Engineer: The target is liver fatty acid-binding protein: MNFSGKYQLQSQENFEPFMKAVGVPEDFIQKGKDLKGTTEIVQNGKHFKITVSSGTKVTKNEFTLGQECEIETMSGEKVKAVIDMEGNNKLVTTLKNIKSVTEISGDTLTNTMTLGDIVFKRISKRI

The starting minibinder is: EEEEESLSRREAILAILLPFGFQDIILGFMDEGGDEEAEEVFERMVRVLLKKAEEEEEEEKKQ

Predicted starting complex, target first:
């Protein structure tokens, strides 16, 4: 299973409850529910290059599974992180009651973010 | 000179938020509403998540 591809957001579940829980103002929530970003992944073994774009904005990150790497925020800040894979199709990161799972199955890329009782899901398709 | 003792937790939260999906939301906020405002929203999200993780740890200690 290879994550490589270009993915377009198709649908979201629990976008508003999750955004409210993390403190996003209502006007941003209303703008965000209609946004359809694009994610391009280039995977070579354990190495990942991720290009994320929405409108005119683009950001790129690079990491190797299981190794400390630098992740760049959209403001240009670089932070250290470790990202792991379960099996050959799931990227998992956890901090206390906060969990992120990125899963590939065929042409479908699914991001699932859990915060306590809230399960936020984003479903993207390979284009 | 500023010191943030929760810096390692901030990094973990950013690793949760940034690699996939969530970053395009914030980029969209920048494109629709302005970079500074979107960055403030993102930092608020990080602070809220840090607080929730701290609250869970404190509840466990009270058990």
């Amino acid at each position: 299973m290879n994550f490589s591809g270009k993915y377009q957001l198709q649908s979201q579940e629990n976008f508003e409850p999750f955004m409210k829980a993390v403190g996003v103002p209502e006007d941003f929530i209303q703008k965000g529910k209609d946004l359809k970003g694009t994610t391009e992944i280039v995977q070579n073994g354990k190495h990942f290059k991720i290009t994320v774009s929405s409108g005119t904005k683009v950001t790129k990150n690079e990491f190797t599974l299981g190794q400390e790497c630098e992740i760049e925020t959209m403001s240009g800040e670089k932070v250290k992180a470790v990202i792991d894979m379960e099996g050959n199709n799931k990227l998992v990161t956890t901090l206390k009651n906060i969990k992120s799972v990125t899963e590939i199955s065929g042409d479908t890329l699914t991001n699932t973010m859990t915060l306590g009782d809230i399960v936020f899901k984003r479903i993207s398709k390979r284009i | 000179e500023e010191e943030e003792e929760s810096l390692s937790r901030r990094e973990a939260i950013l690793a949760i938020l940034l690699p996939f999906g969530f970053q395009d939301i914030i980029l969209g906020f920048m494109d629709e509403g302005g970079d500074e405002e979107a960055e403030e929203v993102f930092e608020r999200m990080v602070r809220v998540l840090l607080k929730k993780a701290e609250e869970e740890e404190e509840e466990e200690k009270k058990q």

Analyst: All structures and binding effects here are computed predictions, not laboratory measurements.

Engineer: What happens to binding when the binder carries Leu17→Gln, Phe20→Tyr and Leu49→Glu? Leu17 grazes target Met113, Phe20 sits among target Ile50, Phe63, Leu91 and Thr102, and Leu49 meets target Val22, Ile98 and Leu115.

Analyst: Predicted binding deteriorates, and the binder shifts. Gln17 hydrogen-bonds to the target backbone, but Tyr20 keeps only target Ile50 and Phe63. Glu49 finds no stable partner, perhaps because charge suits that hydrophobic patch poorly.

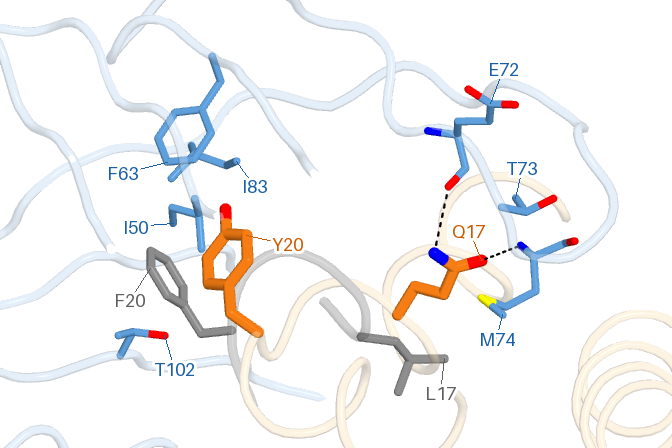
Binder Phe20→Tyr and Leu17→Gln near target Ile50, Phe63 and Thr73, with old side chains gray, new ones orange and target residues blue. The close-ups each come from a single predicted structure, whose polar contacts are dashed; some don't hold up in repeat predictions, and the text doesn't count them.

Engineer: Do Ala12→Ile, Phe29→Val and Leu49→Trp leave affinity intact? Ala12 touches target Leu95, Phe29 covers target Val24, Phe28 and Leu35, and Leu49 occupies that hydrophobic patch.

Analyst: No, predicted affinity drops. The binder moves, Ile12 loses contact, Val29 retains only target Phe28, and Trp49 meets target Phe18, Met113 and Leu115. Shape seems to matter alongside hydrophobicity.

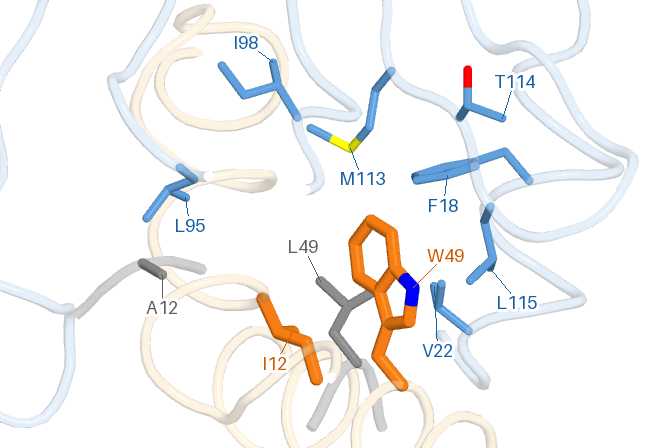
Leu49→Trp and Ala12→Ile near target Leu95 and Leu115.

Engineer: Are Ser6→Arg, Pro19→Gln and Lys52→Ala a gain-of-affinity combination? Ser6 has no lasting contact, Pro19 rests against target Ile71 and Ile83, and Lys52 against target Leu115.

Analyst: Yes, predicted affinity improves, and this mutant becomes the reference for subsequent mutations. Gln19 hydrogen-bonds to target Thr93 and Ser100. Arg6 and Ala52 make little or no contact, so pairing with those hydroxyls is a plausible, though unisolated, explanation.

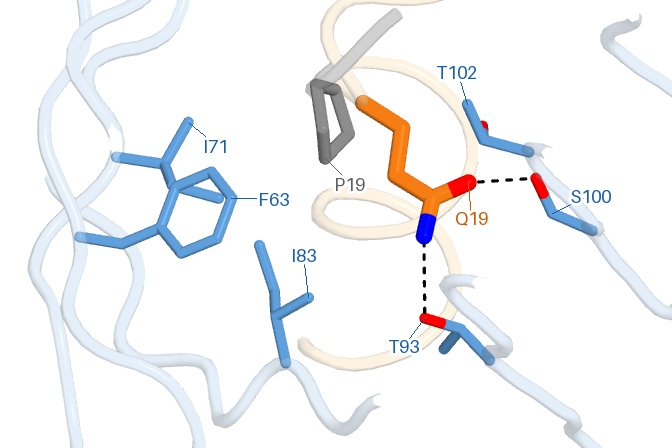
Pro19→Gln near target Thr93 and Ser100.

Engineer: What happens with Ile25→Val, Leu27→Ala and Asp31→Thr? Ile25 contacts target Phe15, Met19, Phe120 and Arg122, Leu27 lies across the target strands around Val52 and Thr59, and Asp31 hydrogen-bonds to target Thr56.

Analyst: Binding is expected to deteriorate. Thr31 bonds to the backbone of target Ser54, but Val25 keeps only target Met19 and Ala27 hardly reaches the strands. The smaller side chains probably leave gaps.

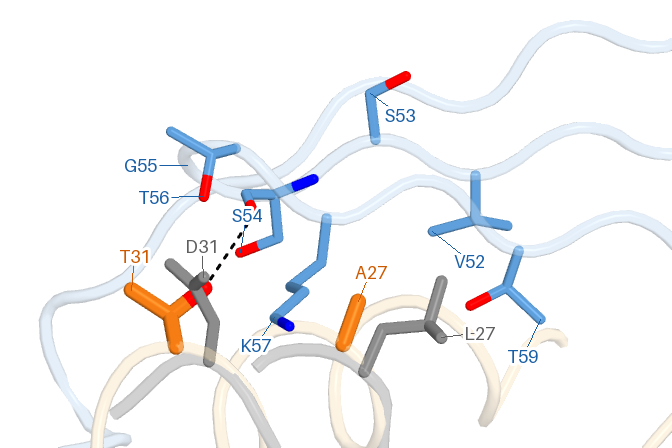
Leu27→Ala and Asp31→Thr near target Val52, Ser54 and Thr56.

Engineer: Is affinity intact after Leu18→Gln, Phe20→Pro, Gly33→Phe and Phe42→Tyr? Leu18 touches target Ile71 and Thr73, Phe20 fills the pocket around target Ile50, Gly33 skims target Phe28, and Phe42 meets target Met74.

Analyst: Predicted affinity actually increases, making this the reference. Gln18 hydrogen-bonds to target Asn61 and the Glu72 backbone, Phe33 covers target Phe28 and Lys31, and Tyr42 spans target Thr73 to Ser75. Pro20 touches only target Thr39 and Ile50, but proline may suit the start of its helix. Their separate contributions are unresolved.

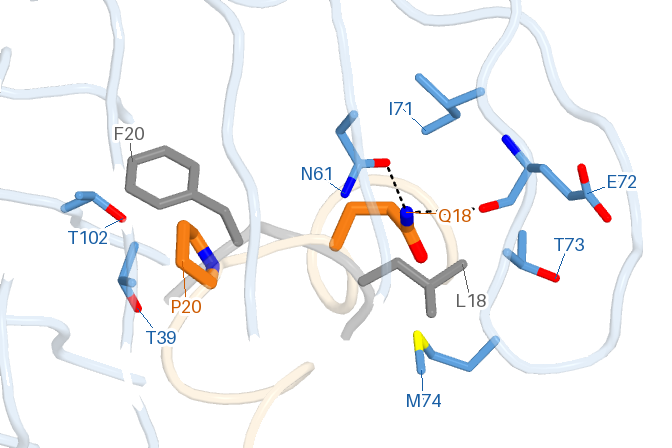
Phe20→Pro and Leu18→Gln near target Thr39, Asn61 and Glu72.

Engineer: Do Gln18→Asn and Ile25→Glu raise affinity? Gln18 makes those two hydrogen bonds, and Ile25 sits in the largely nonpolar cluster around target Met19.

Analyst: No, they reduce predicted affinity. The shorter Asn18 loses both bonds. Glu25 forms a salt bridge with target Arg122 but gives up target Met19 and Phe120. The charge pair apparently cannot offset these losses.

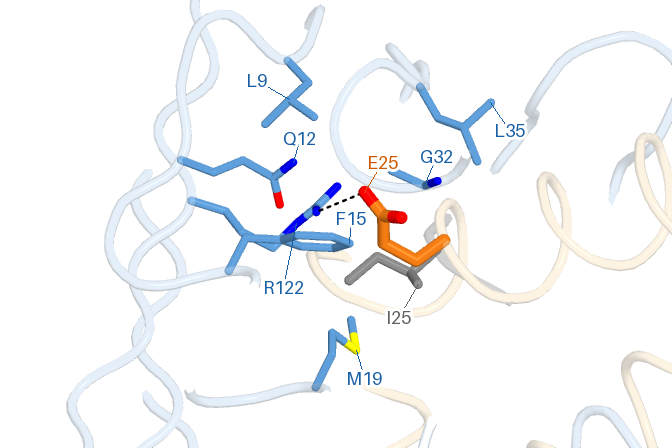
Ile25→Glu near target Phe15, Met19 and Arg122.

Engineer: How does binding respond to Gln19→Asn, Glu32→Asp, Glu37→Val and Arg44→Phe? Gln19 bonds to target Ser100 and the Val101 and Thr112 backbones. Both glutamates merely brush the target, and Arg44 bonds to the backbone of target Gly23.

Analyst: Modelled binding deteriorates. Asn19 trades target Thr112 for Thr102, Asp32 pairs with target Lys36, and Val37 meets target Phe28. Phe44 cannot make arginine's hydrogen bond, which may contribute, but the contacts give no clear explanation.

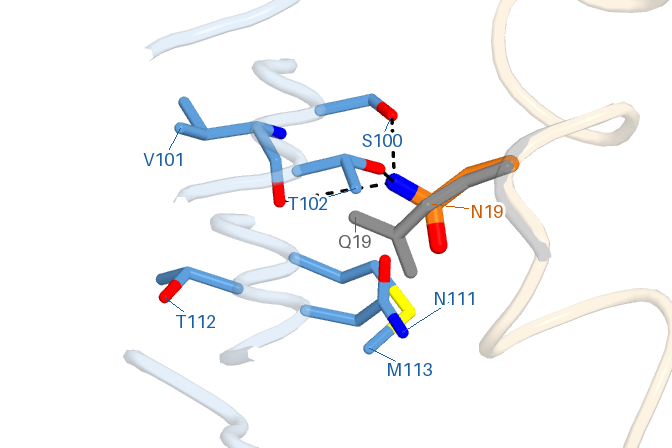
Gln19→Asn near target Ser100, Thr102 and Thr112.

Engineer: Does Arg9→Phe leave affinity intact? Arg9, in the binder's first helix, leans on target Leu95.

Analyst: Predicted affinity actually rises, and Phe9 joins the reference. Its ring lies against target Leu95 and Lys96. This lone mutation probably helps by adding nonpolar contact and removing a positive charge near the lysine.

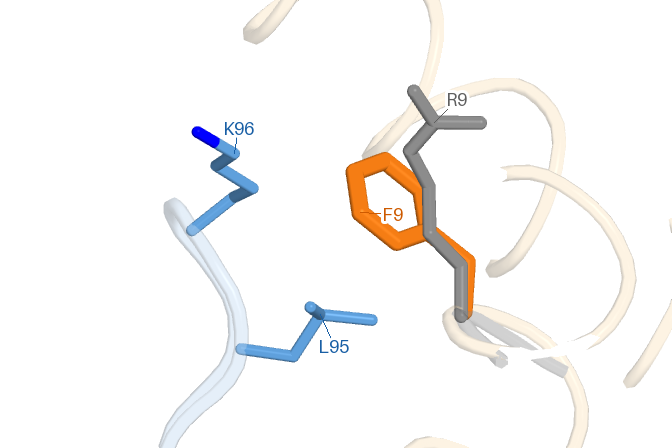
Arg9→Phe near target Leu95 and Lys96.

Engineer: Are Ala15→Glu, Gly21→Asn and Gln23→Val a gain? Ala15 grazes target Ile71 and Ala81, Gly21's backbone bonds to target Arg122, and Gln23 bonds to target Asn61.

Analyst: No, computed affinity falls. Glu15 bonds to target Thr93 and Asn21 preserves the backbone bond, but neither Val23 nor binder Gln18 bonds to target Asn61. Disrupting that polar network may be the cost.

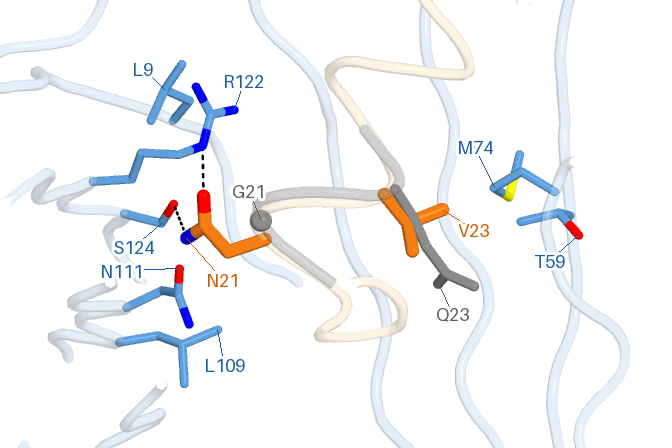
Gln23→Val and Gly21→Asn near target Met74, Asn111 and Arg122.

Engineer: What happens with Ile25→Glu and Leu27→Ala? Both sit in the binder's second helix, Ile25 against target Phe15 and Met19, Leu27 against the target strands and Met74.

Analyst: Predicted binding deteriorates sharply. The binder cannot be placed reliably, so its new contacts are unknown. Removing two hydrophobic anchors together is a likely cause.

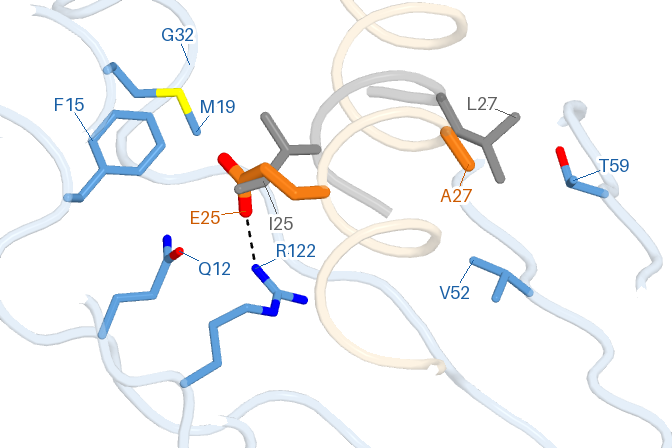
Ile25→Glu and Leu27→Ala with target Met19, Val52 and Arg122.

Engineer: Does affinity survive Ala12→Ser, Asp24→Tyr, Glu37→Ser and Ala53→Pro? Both alanines touch target Leu95, Asp24 forms a salt bridge with target Arg122, and Glu37 skims target Phe28.

Analyst: No, predicted affinity drops steeply. Tyr24 bonds to the target backbone from Leu35 to Gly37 but forfeits the salt bridge. Ser12 and Pro53 lose contact, while Ser37 changes little. The missing charge pair and a proline within the third helix could both hurt.

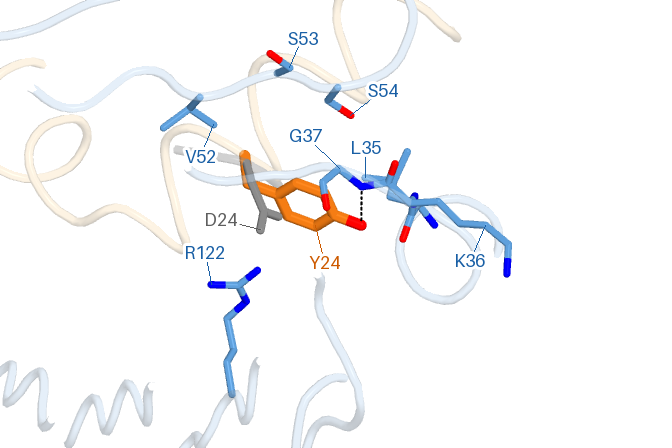
Asp24→Tyr near target Leu35, Gly37 and Arg122.

Engineer: Do Leu27→Phe, Asp35→Tyr and Ala53→Thr increase affinity? Leu27 lies across the target strands, Asp35 pairs with target Lys57, and Ala53 touches target Leu95 and Lys96.

Analyst: No, they greatly reduce predicted affinity. Phe27 gains target Ser54 but loses Val52, Ser53 and Met74. Tyr35 swaps the salt bridge for a bond to target Met74's backbone, and Thr53 keeps its neighbours. A poorly fitting ring and the lost charge are plausible causes.

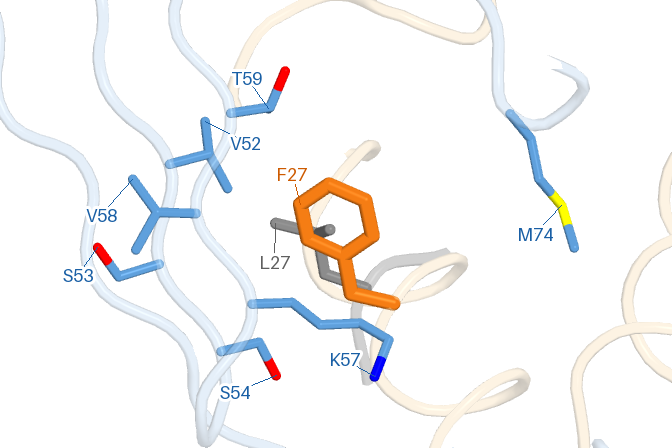
Leu27→Phe near target Val52, Lys57 and Thr59.

Engineer: What happens with Ile16→Val, Leu27→Phe, Val41→Arg and Tyr42→Gln? Ile16 contacts target Thr93, Ile98, Ser100 and Met113, and Leu27 the strands. Val41 meets target Val24, Pro25 and Phe28, and Tyr42 target Met74 and Ser75.

Analyst: Binding is predicted to deteriorate severely, with no trustworthy arrangement to inspect. Several packing sites change together, and a long, charged Arg41 may fit its nonpolar surroundings badly.

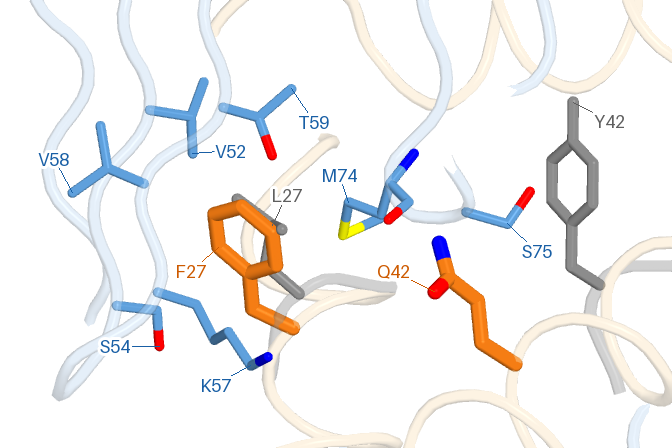
Leu27→Phe and Tyr42→Gln with target Val52, Met74 and Ser75.

Engineer: Do Ala15→Val and Glu39→Leu leave affinity intact? Ala15 only just reaches target Ile71 and Ala81, and Glu39 touches target Ser75.

Analyst: Modelled affinity actually increases, and both enter the reference. Val15 now sits against those two nonpolar residues, probably filling spare room. Leu39 still touches target Ser75 and may also contribute.

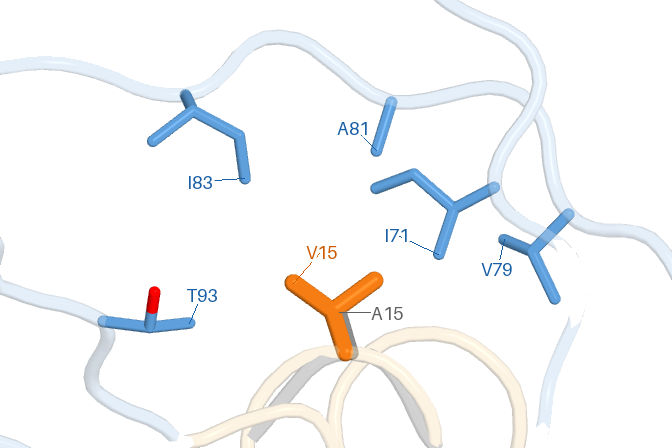
Ala15→Val near target Ile71 and Ala81.

Engineer: Are Gln19→Gly, Glu32→Arg, Phe33→Ile and Leu49→Val a gain? Gln19 bonds around target Ser100, Glu32 touches target Leu35, Phe33 covers target Asp27, Phe28 and Lys31, and Leu49 fills its hydrophobic patch.

Analyst: No, predicted affinity falls sharply. Arg32 pairs with target Asp34, but Gly19 loses its contacts, Ile33 loses target Asp27, and Val49 keeps only target Leu115. The lost hydrogen bonds and packing probably dominate.

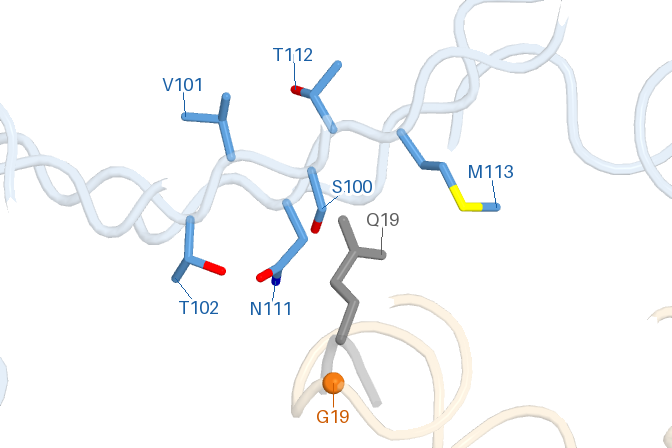
Gln19→Gly near target Ser100, Val101 and Thr112.

Engineer: What happens with Phe29→Trp? Phe29 rests on target Val24 and Phe28.

Analyst: Predicted binding stays about level, so the reference stands. Trp29 keeps both neighbours, adds target Met19 and bonds to target Phe28's backbone. There seems to be room for the larger ring, but the added contacts bring no clear benefit.

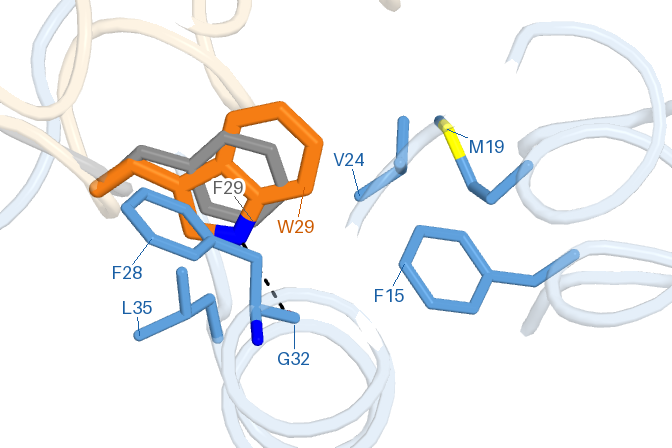
Phe29→Trp near target Met19, Val24 and Phe28.

Engineer: Does Phe29→Trp with Glu57→Asp leave affinity intact? Phe29 sits as before, and Glu57 forms a salt bridge with target Lys96.

Analyst: Yes, predicted affinity is essentially intact, and the reference is unchanged. Trp29 repeats its contacts and Asp57 keeps the bridge, suggesting either acid can serve.

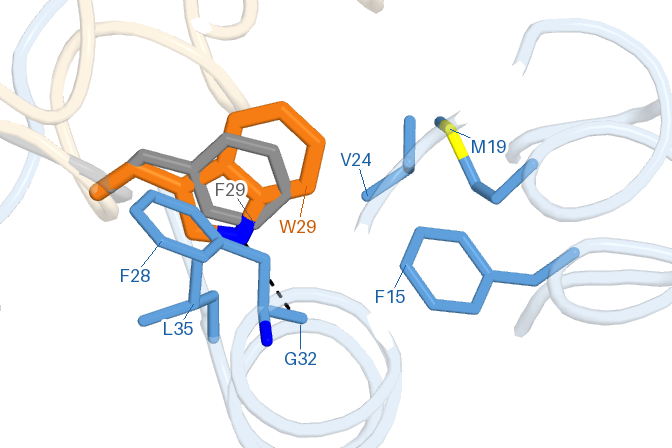
Phe29→Trp in the double mutant, near target Met19 and Phe28.

Engineer: Do Leu7→Ala, Phe9→Asp, Ala12→Ser and Asp31→Tyr improve affinity? Leu7 brushes target Val79 and Lys80, Phe9 and Ala12 meet target Leu95, and Asp31 bonds to target Thr56's side chain and backbone.

Analyst: No, they reduce predicted affinity. Ala7 loses contact, Ser12 keeps it, and Tyr31 loses the hydrogen bonds. Asp9 pairs with target Lys96, but binder Glu60 loses its own bridge there. Exchanging bridges probably cannot repay the missing ring and bonds.

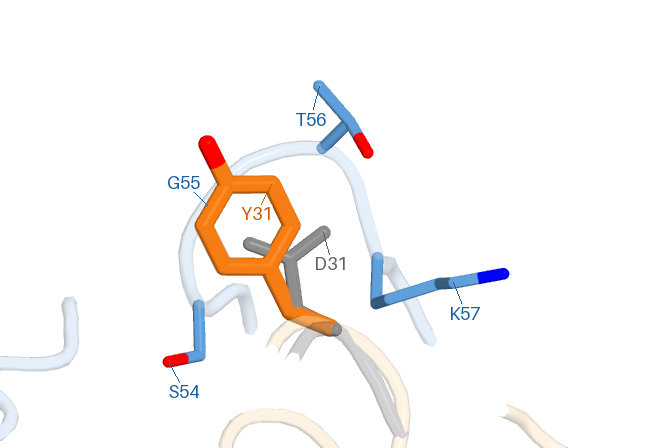
Asp31→Tyr near target Gly55 and Thr56.

Engineer: Which design is best overall?

Analyst: The reference carrying Ser6→Arg, Arg9→Phe, Ala15→Val, Leu18→Gln, Pro19→Gln, Phe20→Pro, Gly33→Phe, Glu39→Leu, Phe42→Tyr and Lys52→Ala. Its interface is modelled confidently, and it is predicted to bind far better than the start. Its sequence is: EEEEERLSFREAILVILQQPGFQDIILGFMDEFGDEEALEVYERMVRVLLKAAEEEEEEEKKQ

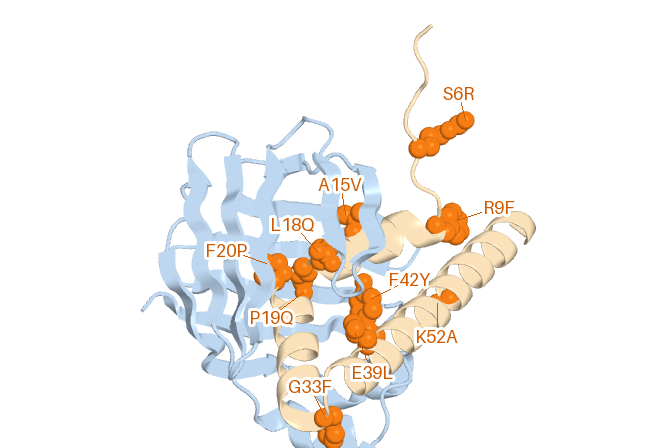
The final complex, with the target pale blue, the binder pale orange and side chains that differ from the start as orange spheres.

Engineer: What does this target want from a binder?

Analyst: The predictions favor fitted hydrophobic side chains combined with specific polar partners. On the binder, that means Phe9 against target Leu95 and Lys96, Val15 by target Ile71, Ile25 by target Met19, Leu27 across the strands, aromatics at 29 and 33 around target Phe28, and Leu49 by target Val22 and Ile98.

They also favor binder glutamines at 18 and 23 for target Asn61, and at 19 for target Ser100 and nearby backbone. Binder aspartates at 24, 31 and 35 partner target Arg122, Thr56 and Lys57, respectively. Only Phe9's benefit is isolated; the rest is inferred from combined mutations.

The predictions disfavor mutants that shorten those glutamines, remove those aspartates, put charge at binder positions 25, 41 or 49, resize Leu27 or Leu49, or place proline within the third helix. Extra contacts alone do not ensure better predicted binding.